A helical surface crowded with both lysines and acids poses an awkward problem for a binder. A charge placed to attract one side chain may sit close to another that repels it, and there are few greasy side chains to bury in compensation. A binder therefore has to match charges locally while finding packing surface on the long carbon chains of lysine and glutamate, and on the occasional leucine, valine or proline. The target here was the toxin HicA from Actinomycetes, the toxin half of a toxin-antitoxin pair, and the binder was an antibody Fv made of a heavy-chain domain (VH) and a light-chain domain (VL). Every structure and every binding effect described below was computed, not measured in an experiment.

Target, HicA: MVKPMKYRKLVGLLREAGFTPTQGKGDHEKWRNGTTWTIITQTTECSPKVVKDALDAIERSKQQ

Starting Fv: VH: EVQLVESGGGLVQPGGSLRLSCAASGFTLSYIDMHWVRQAPGKGLEWVAYILDKYDLKYYADSVKGRFTISADTSKNTAYLQMNSLRAEDTAVYYCAREDKRLSSSGGSSHAFAYWGQGTLVTVSS VL: DIQMTQSPSSLSASVGDRVTITCRASQSISNELAWYQQKPGKAPKLLIYSASSLQSGVPSRFSGSRSGTDFTLTISSLQPEDFATYYCQQDDSFPFTFGQGTKVEIK

Predicted structure:
């Protein structure tokens, strides 16, 4: 089952996990917590890969 | 050391079902993520499915969508592939594979498959 | 889906030869490409990740490079244990598709 995620929901998870954003190139945003970072796109629904990368970053940040 | 062991392969008739297991050991994880990759006899590799269990995130290749279901049991460090409505073209060795999150890439981590099981053979034949 | 076109499909080479295998992506995948080696009856083994990074335990005669959407695996001096089939795989977007493979055979 493919499970895309709304940008607003993903951003909420990143903020809850202590990530803060900076503007990247174009529609890309870089979100950082300490030495952990991920890049997401400013779109209504984030692609499965973007979602996977962001959730993996959240889990990595818990290990730092 | 990290090990992945597949089981559950065998001979089944077209339209039948099988459930594959992939048991993981040798690493300490708070969640399971796992890929399935298959290889038909004498053919190349085909990615089949992925699960990130903690967030109930599942992806499938179009060739198996609606017929195969990936799942996991974190308490057993085990992922499963439920294969239904099997066809002759599903005949393959099925591998489970896992990323090493420590490998770097431009997006943070590489998703290359650093760990593979030995494979389990599924034969779909009349 | 991103198609990965691998060439050649097979090649014959002698020990000591320099071997080059090419993989082309149907769209930009940045550096999100891996190379695997597979011997008969065995699971694939990761050689290169992120286009050019050498996996731990892999001999330095293996290298990877990128030019745009063209990726190359090079074996600088082929050894007897390198006769195998090689696959590229993109890990930029689902589904994580493989090339069709290149069989390297002894001449």
């Amino acid at each position: 089952m493919v499970k895309p995620m709304k940008y607003r929901k993903l951003v909420g998870l990143l903020r809850e996990a202590g990530f803060t954003p900076t503007q990247g190139k174009g529609d890309h945003e870089k979100w950082r917590n300490g030495t952990t970072w991920t890049i997401i796109t400013q779109t209504t629904e984030c692609s499965p890969k973007v979602v996977k990368d962001a959730l993996d970053a959240i889990e990595r940040s818990k290990q730092q | 050391e990290v090990q992945l062991v597949e089981s559950g392969g065998g001979l089944v008739q077209p339209g039948g079902s099988l459930r594959l297991s992939c048991a993981a050991s040798g690493f300490t994880l708070s969640y399971i993520d796992m890929h399935w990759v298959r290889q038909a006899p004498g053919k190349g590799l085909e990615w089949v499915a992925y699960i990130l269990d903690k967030y109930d995130l599942k992806y499938y290749a179009d060739s198996v969508k609606g017929r195969f279901t990936i799942s996991a049991d974190t308490s057993k460090n085990t992922a499963y592939l439920q294969m239904n409505s099997l066809r002759a073209e599903d005949t393959a060795v099925y591998y489970c594979a896992r990323e090493d999150k420590r490998l770097s890439s431009s997006g943070g981590s590489s998703h290359a498959f650093a760990y593979w099981g030995q494979g389990t053979l599924v034969t779909v034949s009349s | 889906d991103i198609q990965m076109t691998q060439s050649p499909s097979s090649l014959s080479a002698s020990v000591g030869d320099r071997v080059t295998i090419t993989c082309r992506a149907s769209q930009s995948i940045s550096n999100e490409l891996a190379w695997y080696q597979q011997k008969p009856g065995k699971a694939p083994k990761l050689l290169i990740y992120s286009a050019s990074s050498l996996q731990s335990g892999v001999p330095s005669r293996f290298s990877g490079s990128r030019s745009g959407t063209d990726f190359t695996l090079t074996i600088s001096s082929l050894q007897p244990e390198d006769f195998a089939t090689y696959y590229c795989q993109q890990d930029d977007s689902f589904p994580f598709t493989f090339g069709q493979g290149t069989k390297v055979e002894i001449k």

Residues are numbered sequentially along each chain shown, so antibody positions do not follow a standard antibody numbering scheme. Each variant was built on the best design so far, called the template, and was compared with it. The starting Fv was the initial template. Its placement on the target was too uncertain to say which target residues any of its side chains touched.

One variant carried two VH mutations, S30H in CDR-H1 and Y55R in CDR-H2. They replaced a small polar side chain with an imidazole and an aromatic ring with a flexible positive charge. What S30 and Y55 had touched could not be read from the uncertain starting model. Predicted affinity was lower than the template's, and the starting Fv was kept. Neither H30 nor R55 gained a reliable position against the target. The loss of the tyrosine ring may have contributed, but the two mutations were not separated.

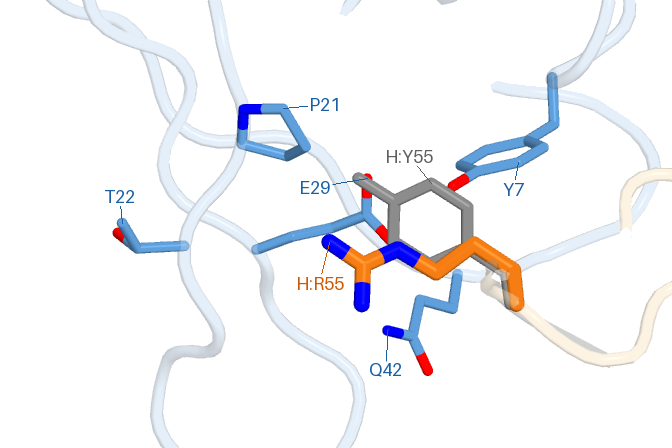
VH Y55R with the old binder laid onto the new pose, near target residues Y7, P21, T22, E29 and Q42; the old side chain is gray, the new one orange and the target residues blue. In every panel, a dashed line is a polar contact in that particular model; the text follows the consensus of the predictions, so the two can differ.

The next variant carried VH Y31D, which put a short, negatively charged side chain in CDR-H1 where a large aromatic one had been. The contacts of Y31 in the template were likewise unresolved. The variant was expected to be a weaker binder, so Y31 stayed. D31 had no dependable placement either. A plausible reason is that aspartate gave up the packing surface of the ring and brought a negative charge to a target surface that already holds several acids.

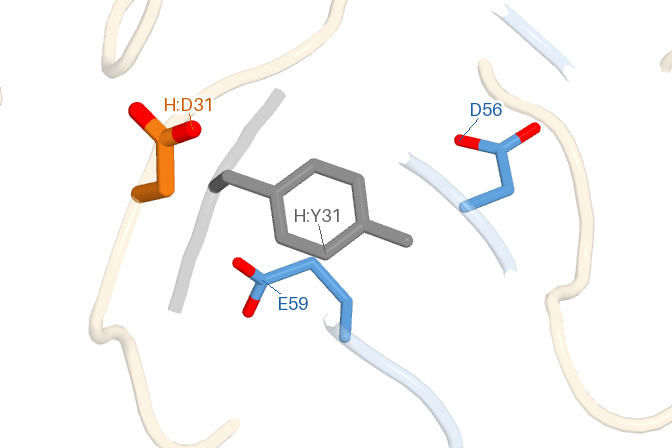
VH Y31D, shown with target residues D56 and E59.

VH Y50P changed the first residue of CDR-H2 from tyrosine to proline. The template offered no trustworthy contact for Y50. The mutation brought a predicted loss, and the template was unchanged. P50 could not be positioned with confidence. Proline lacks the aromatic ring and also restricts the backbone, and either property could have harmed this loop.

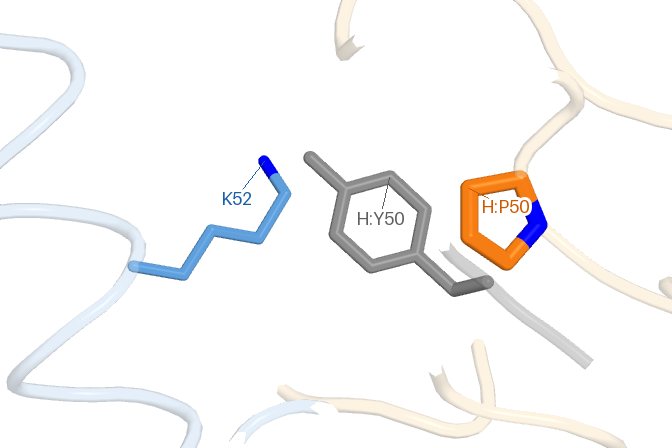
VH Y50P, shown with target residue K52.

VH D56E, also in CDR-H2, kept the negative charge and lengthened the side chain slightly. The partners of the original aspartate, if it had any, were not resolved. Predicted affinity was essentially unchanged, and D56 was retained in the template. E56 made no lasting contact with the target in the model. The similar outcome is consistent with how little the chemistry changed.

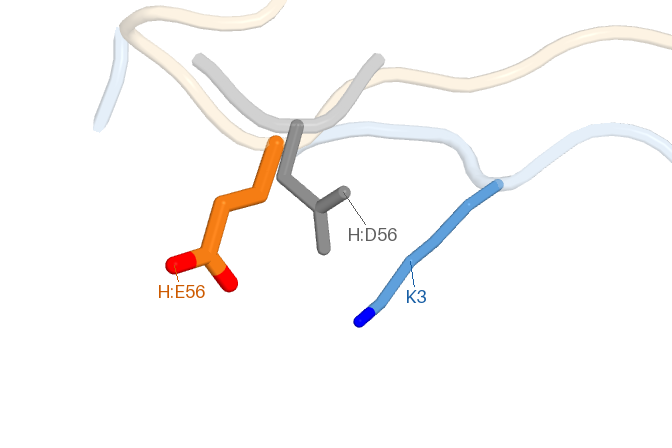
VH D56E, shown with target residue K3.

On the light chain, VL F94W replaced one aromatic side chain in CDR-L3 with a larger one. The role of F94 in the template could not yet be assigned. The predicted effect was negative, and F94 was kept. W94 found no reliable pose. Since both side chains are aromatic, the extra bulk of tryptophan is a more likely cause than any loss of aromatic character.

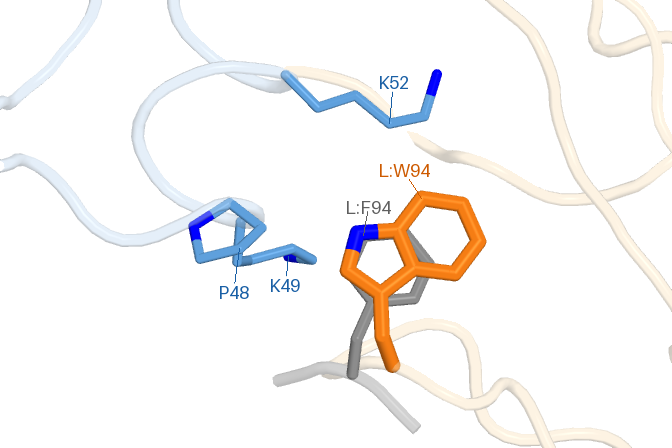
VL F94W, shown with target residues P48, K49 and K52.

VH D56W returned to the CDR-H2 position where glutamate had been tried, this time exchanging the acid for a large, neutral aromatic. The contacts of D56 were still undefined in the template. This variant was predicted to bind less well, and the template again kept its aspartate. W56 had no confident placement. Together with the neutral result for glutamate, this suggests that a negatively charged residue is tolerated here and that a bulky uncharged one is not.

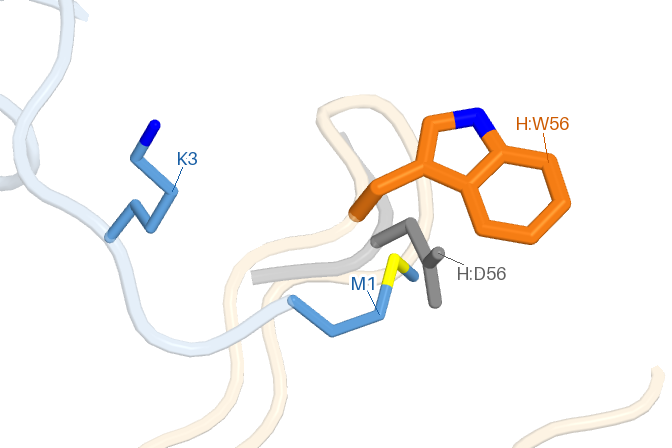
VH D56W, shown with target residues M1 and K3.

VH Y55M placed a flexible, nonpolar side chain where the CDR-H2 tyrosine had been. As before, the uncertain model did not show what Y55 contacted. A predicted loss followed, and Y55 stayed. M55 was not confidently placed. Methionine can pack but has neither an aromatic ring nor a hydroxyl, and arginine at this position lacked both features too, although it was tested alongside S30H.

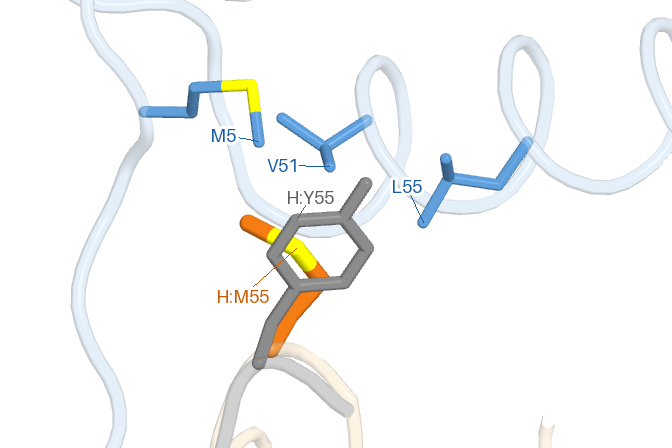
VH Y55M with the old binder laid onto the new pose, near target residues M5, V51 and L55.

VH R102S, in CDR-H3, exchanged a long, positively charged side chain for a small, neutral one. No contact could be assigned to R102 beforehand. Predicted affinity was higher, and the S102 design became the new template. S102 itself made no steady contact with the target, so the gain cannot be traced to a new interaction. Removing a positive charge from a loop that faces a lysine-rich protein may have eased repulsion, but that is only an inference.

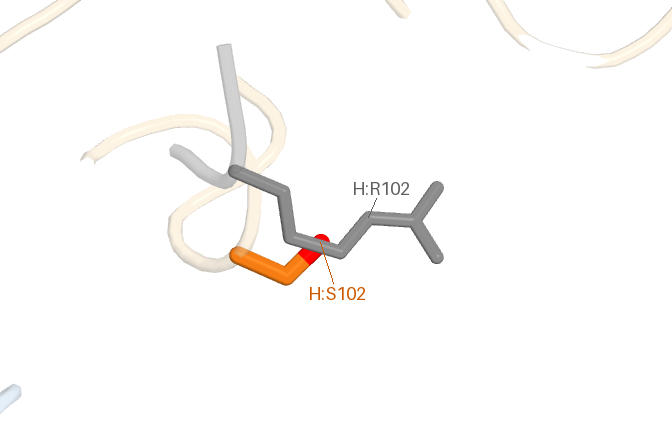
VH R102S, with no target residue close enough to be drawn.

In the model of this new template, contacts could be assigned to individual residues. VH D33S, in CDR-H1, replaced an aspartate that lay close to target D56, an acid of the same charge, with a small neutral serine. The predicted loss was large, and D33 remained in the template. S33 had no confident pose. The one contact recorded for D33 was unfavorable, so the contacts do not explain why its removal was so costly. The aspartate may matter in some way that they do not capture.

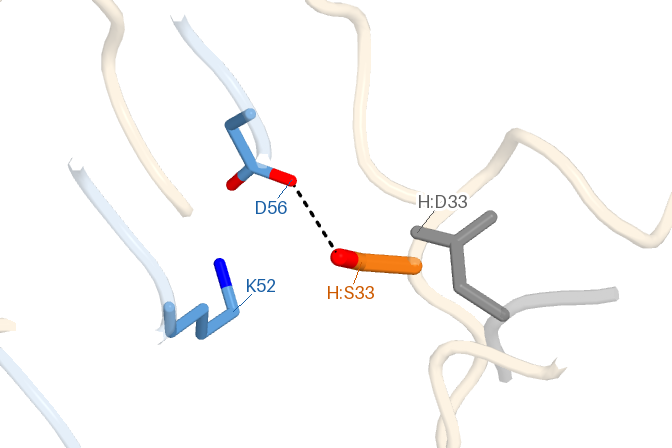
VH D33S, shown with target residues K52 and D56.

VH K54H altered a CDR-H2 lysine that formed a salt bridge with target E59 while sitting near the like-charged target K62. Histidine is shorter and is mostly uncharged at neutral pH. The variant was expected to be a much weaker binder, and K54 was kept. H54 was not reliably positioned. The likeliest reason is the loss of a full positive charge opposite E59, which apparently mattered more than any relief from K62.

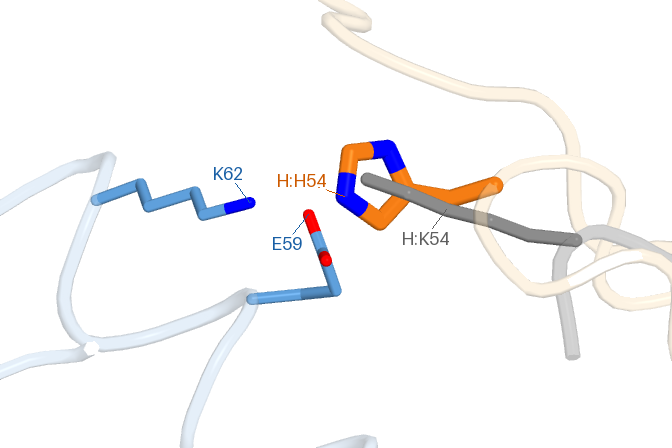
VH K54H, shown with target residues E59 and K62.

VH S105F introduced a large aromatic side chain into CDR-H3 in place of a serine that had no steady contact with the target. Predicted affinity barely moved, and S105 was retained. F105 made no lasting contact either. An aromatic ring can add packing only where it has a surface to meet, and the model showed none for this one.

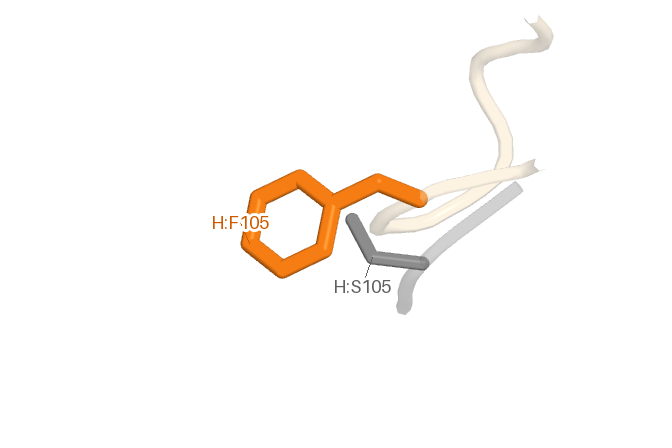
VH S105F, with no target residue close enough to be drawn.

A two-chain variant combined VH G107T in CDR-H3 with VL D92W in CDR-L3. In the template, the backbone of G107 hydrogen-bonded to target W37, and the backbone of D92 hydrogen-bonded to target K49. The predicted effect was strongly negative, and neither mutation was carried forward. Neither T107 nor W92 had a dependable pose. Both mutations added bulk where the backbone had been making the contact, which may have disturbed the loops. The pair was not split, so the loss cannot be assigned to either one.

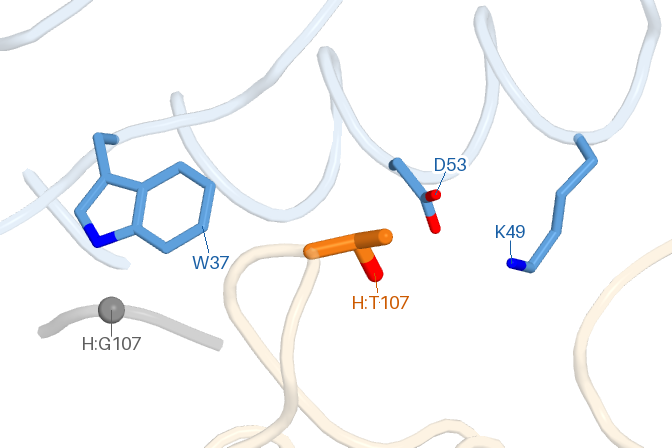
VH G107T, laid onto the earlier design's pose, near target residues W37, K49 and D53.

Another variant joined two light-chain mutations, E32L in CDR-L1 and F94V in CDR-L3. E32 had formed a salt bridge with target K49, while F94 had packed against target P48, K49 and K52. Together the mutations gave a large predicted loss, and both original residues stayed. L32 and V94 lacked confident placements. Leucine cannot pair with a lysine's charge, and valine offers much less packing surface than phenylalanine, so both changes are plausible contributors. Their separate shares are unknown.

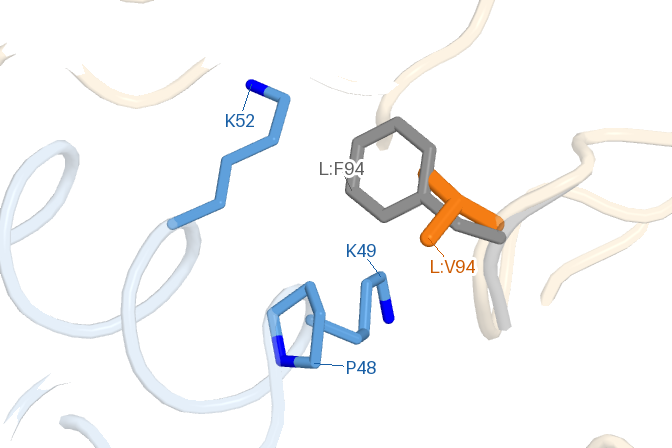
VL F94V, laid onto the earlier design's pose, near target residues P48, K49 and K52.

VH H111S shortened a CDR-H3 side chain that had been quite busy. H111 packed against target K49 and K52 and hydrogen-bonded to target K52 and D53. The variant was expected to be a far stronger binder, and S111 joined S102 in the template. S111 kept a hydrogen bond to K52 but not the packing or the bond to D53. Elsewhere, VH L57 no longer packed on target V51, and the backbone of VL D92 lost its hydrogen bond to target K49. On contacts alone, a loss would have seemed more likely. The smaller side chain may have let the loop settle better, but the listed interactions do not show this.

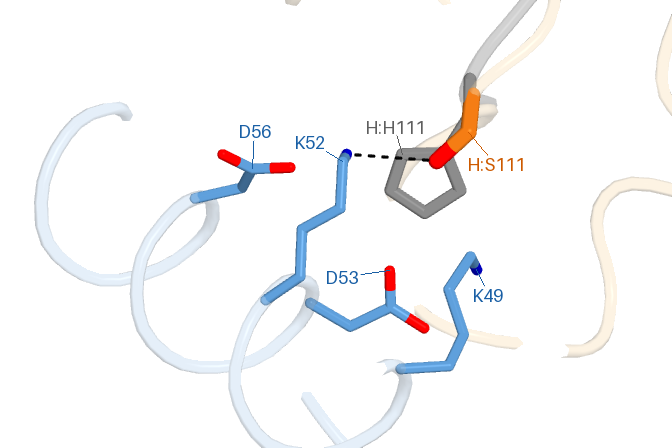
VH H111S, shown with target residues K49, K52, D53 and D56.

The next variant carried VH Y59L in CDR-H2 and VH S104N in CDR-H3. Y59 had packed on target V2 and P48, whereas S104 had no steady contact. Predicted affinity was higher, and both mutations entered the template. L59 packed on the same two target residues, so that nonpolar patch accepted an aliphatic side chain as well as an aromatic one. The backbone of N104 hydrogen-bonded to target R60. Other contacts shifted too. VH L57 now packed on target K52 instead of L55, the backbone of VH S109 hydrogen-bonded to target K49, and VL E32 formed a salt bridge with K49. These added interactions fit the gain, but the mutations were made together and neither can be credited alone.

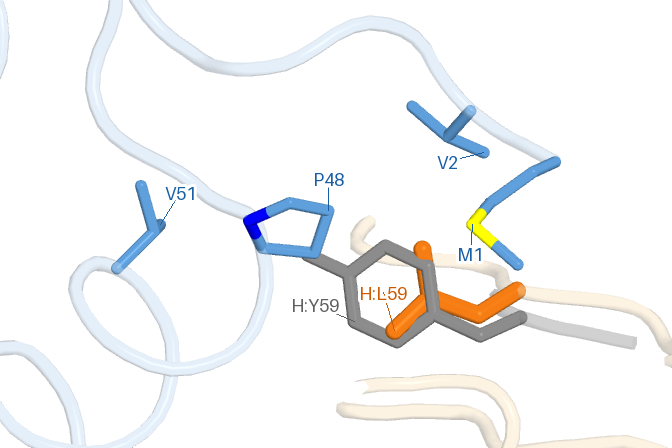
VH Y59L, shown with target residues M1, V2, P48 and V51.

That variant was the overall best. It carried VH R102S, H111S, Y59L and S104N, was predicted to bind far more strongly than the starting Fv, and had a moderately confident modelled interface.

Final Fv: VH: EVQLVESGGGLVQPGGSLRLSCAASGFTLSYIDMHWVRQAPGKGLEWVAYILDKYDLKLYADSVKGRFTISADTSKNTAYLQMNSLRAEDTAVYYCAREDKSLNSSGGSSSAFAYWGQGTLVTVSS VL: DIQMTQSPSSLSASVGDRVTITCRASQSISNELAWYQQKPGKAPKLLIYSASSLQSGVPSRFSGSRSGTDFTLTISSLQPEDFATYYCQQDDSFPFTFGQGTKVEIK

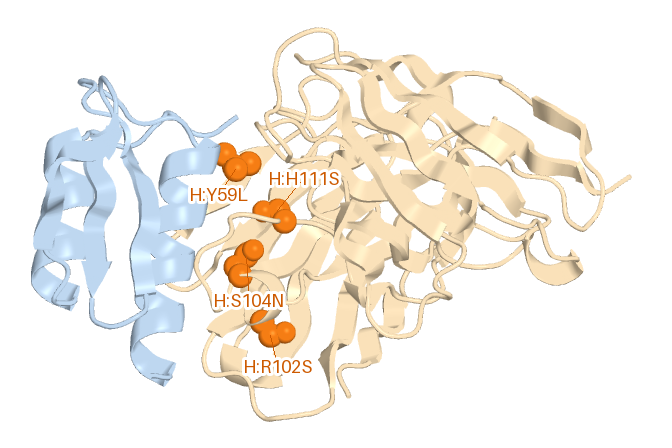
The whole final complex, with the target in pale blue, the binder in pale orange and the side chains that differ from the start shown as orange spheres.

The predictions favor a binder that answers this target's charges one at a time. In the final model, VH K54 paired with target E59, VH E99 with target K52, VH K101 with target D56, and VL E32 with target K49. Of these, only K54 was tested alone, and its large predicted loss as histidine supports keeping a full positive charge there. E32 was changed only together with F94, while E99 and K101 were never varied, so their importance rests on the modelled contacts. The pairing was imperfect, since K54 remained near target K62 and K101 near target K52.

Aromatic side chains appeared to supply much of the packing. VH Y31 lay against target E59, VH Y50 against K52, and VH Y55 against L55 and E59, with a hydrogen bond to E59 as well. Aspartate at 31, proline at 50 and methionine at 55 were each predicted to weaken binding, as was arginine at 55 when paired with S30H. The predictions therefore favor tyrosine at all three positions. At VL 94, phenylalanine was preferred to the larger tryptophan, and valine also fared badly, though only alongside E32L. VH 59 needs a side chain that can pack on V2 and P48. Leucine and tyrosine both did so, and whether leucine is truly better remains open.

In CDR-H3, small and neutral side chains fared well. Serine was favored over arginine at 102 and over histidine at 111, while phenylalanine at 105 brought no benefit. Asparagine at 104 arrived with a gain that it shares with Y59L.

The changes to avoid are those that remove the charge of K54, strip the rings from the CDR-H2 tyrosines, or add bulk without a surface to receive it. VH D56 tolerated glutamate but not tryptophan. VH D33 is best left alone, even though its contacts do not say why. G107T and D92W should not be combined, and which of the two did the harm is unresolved.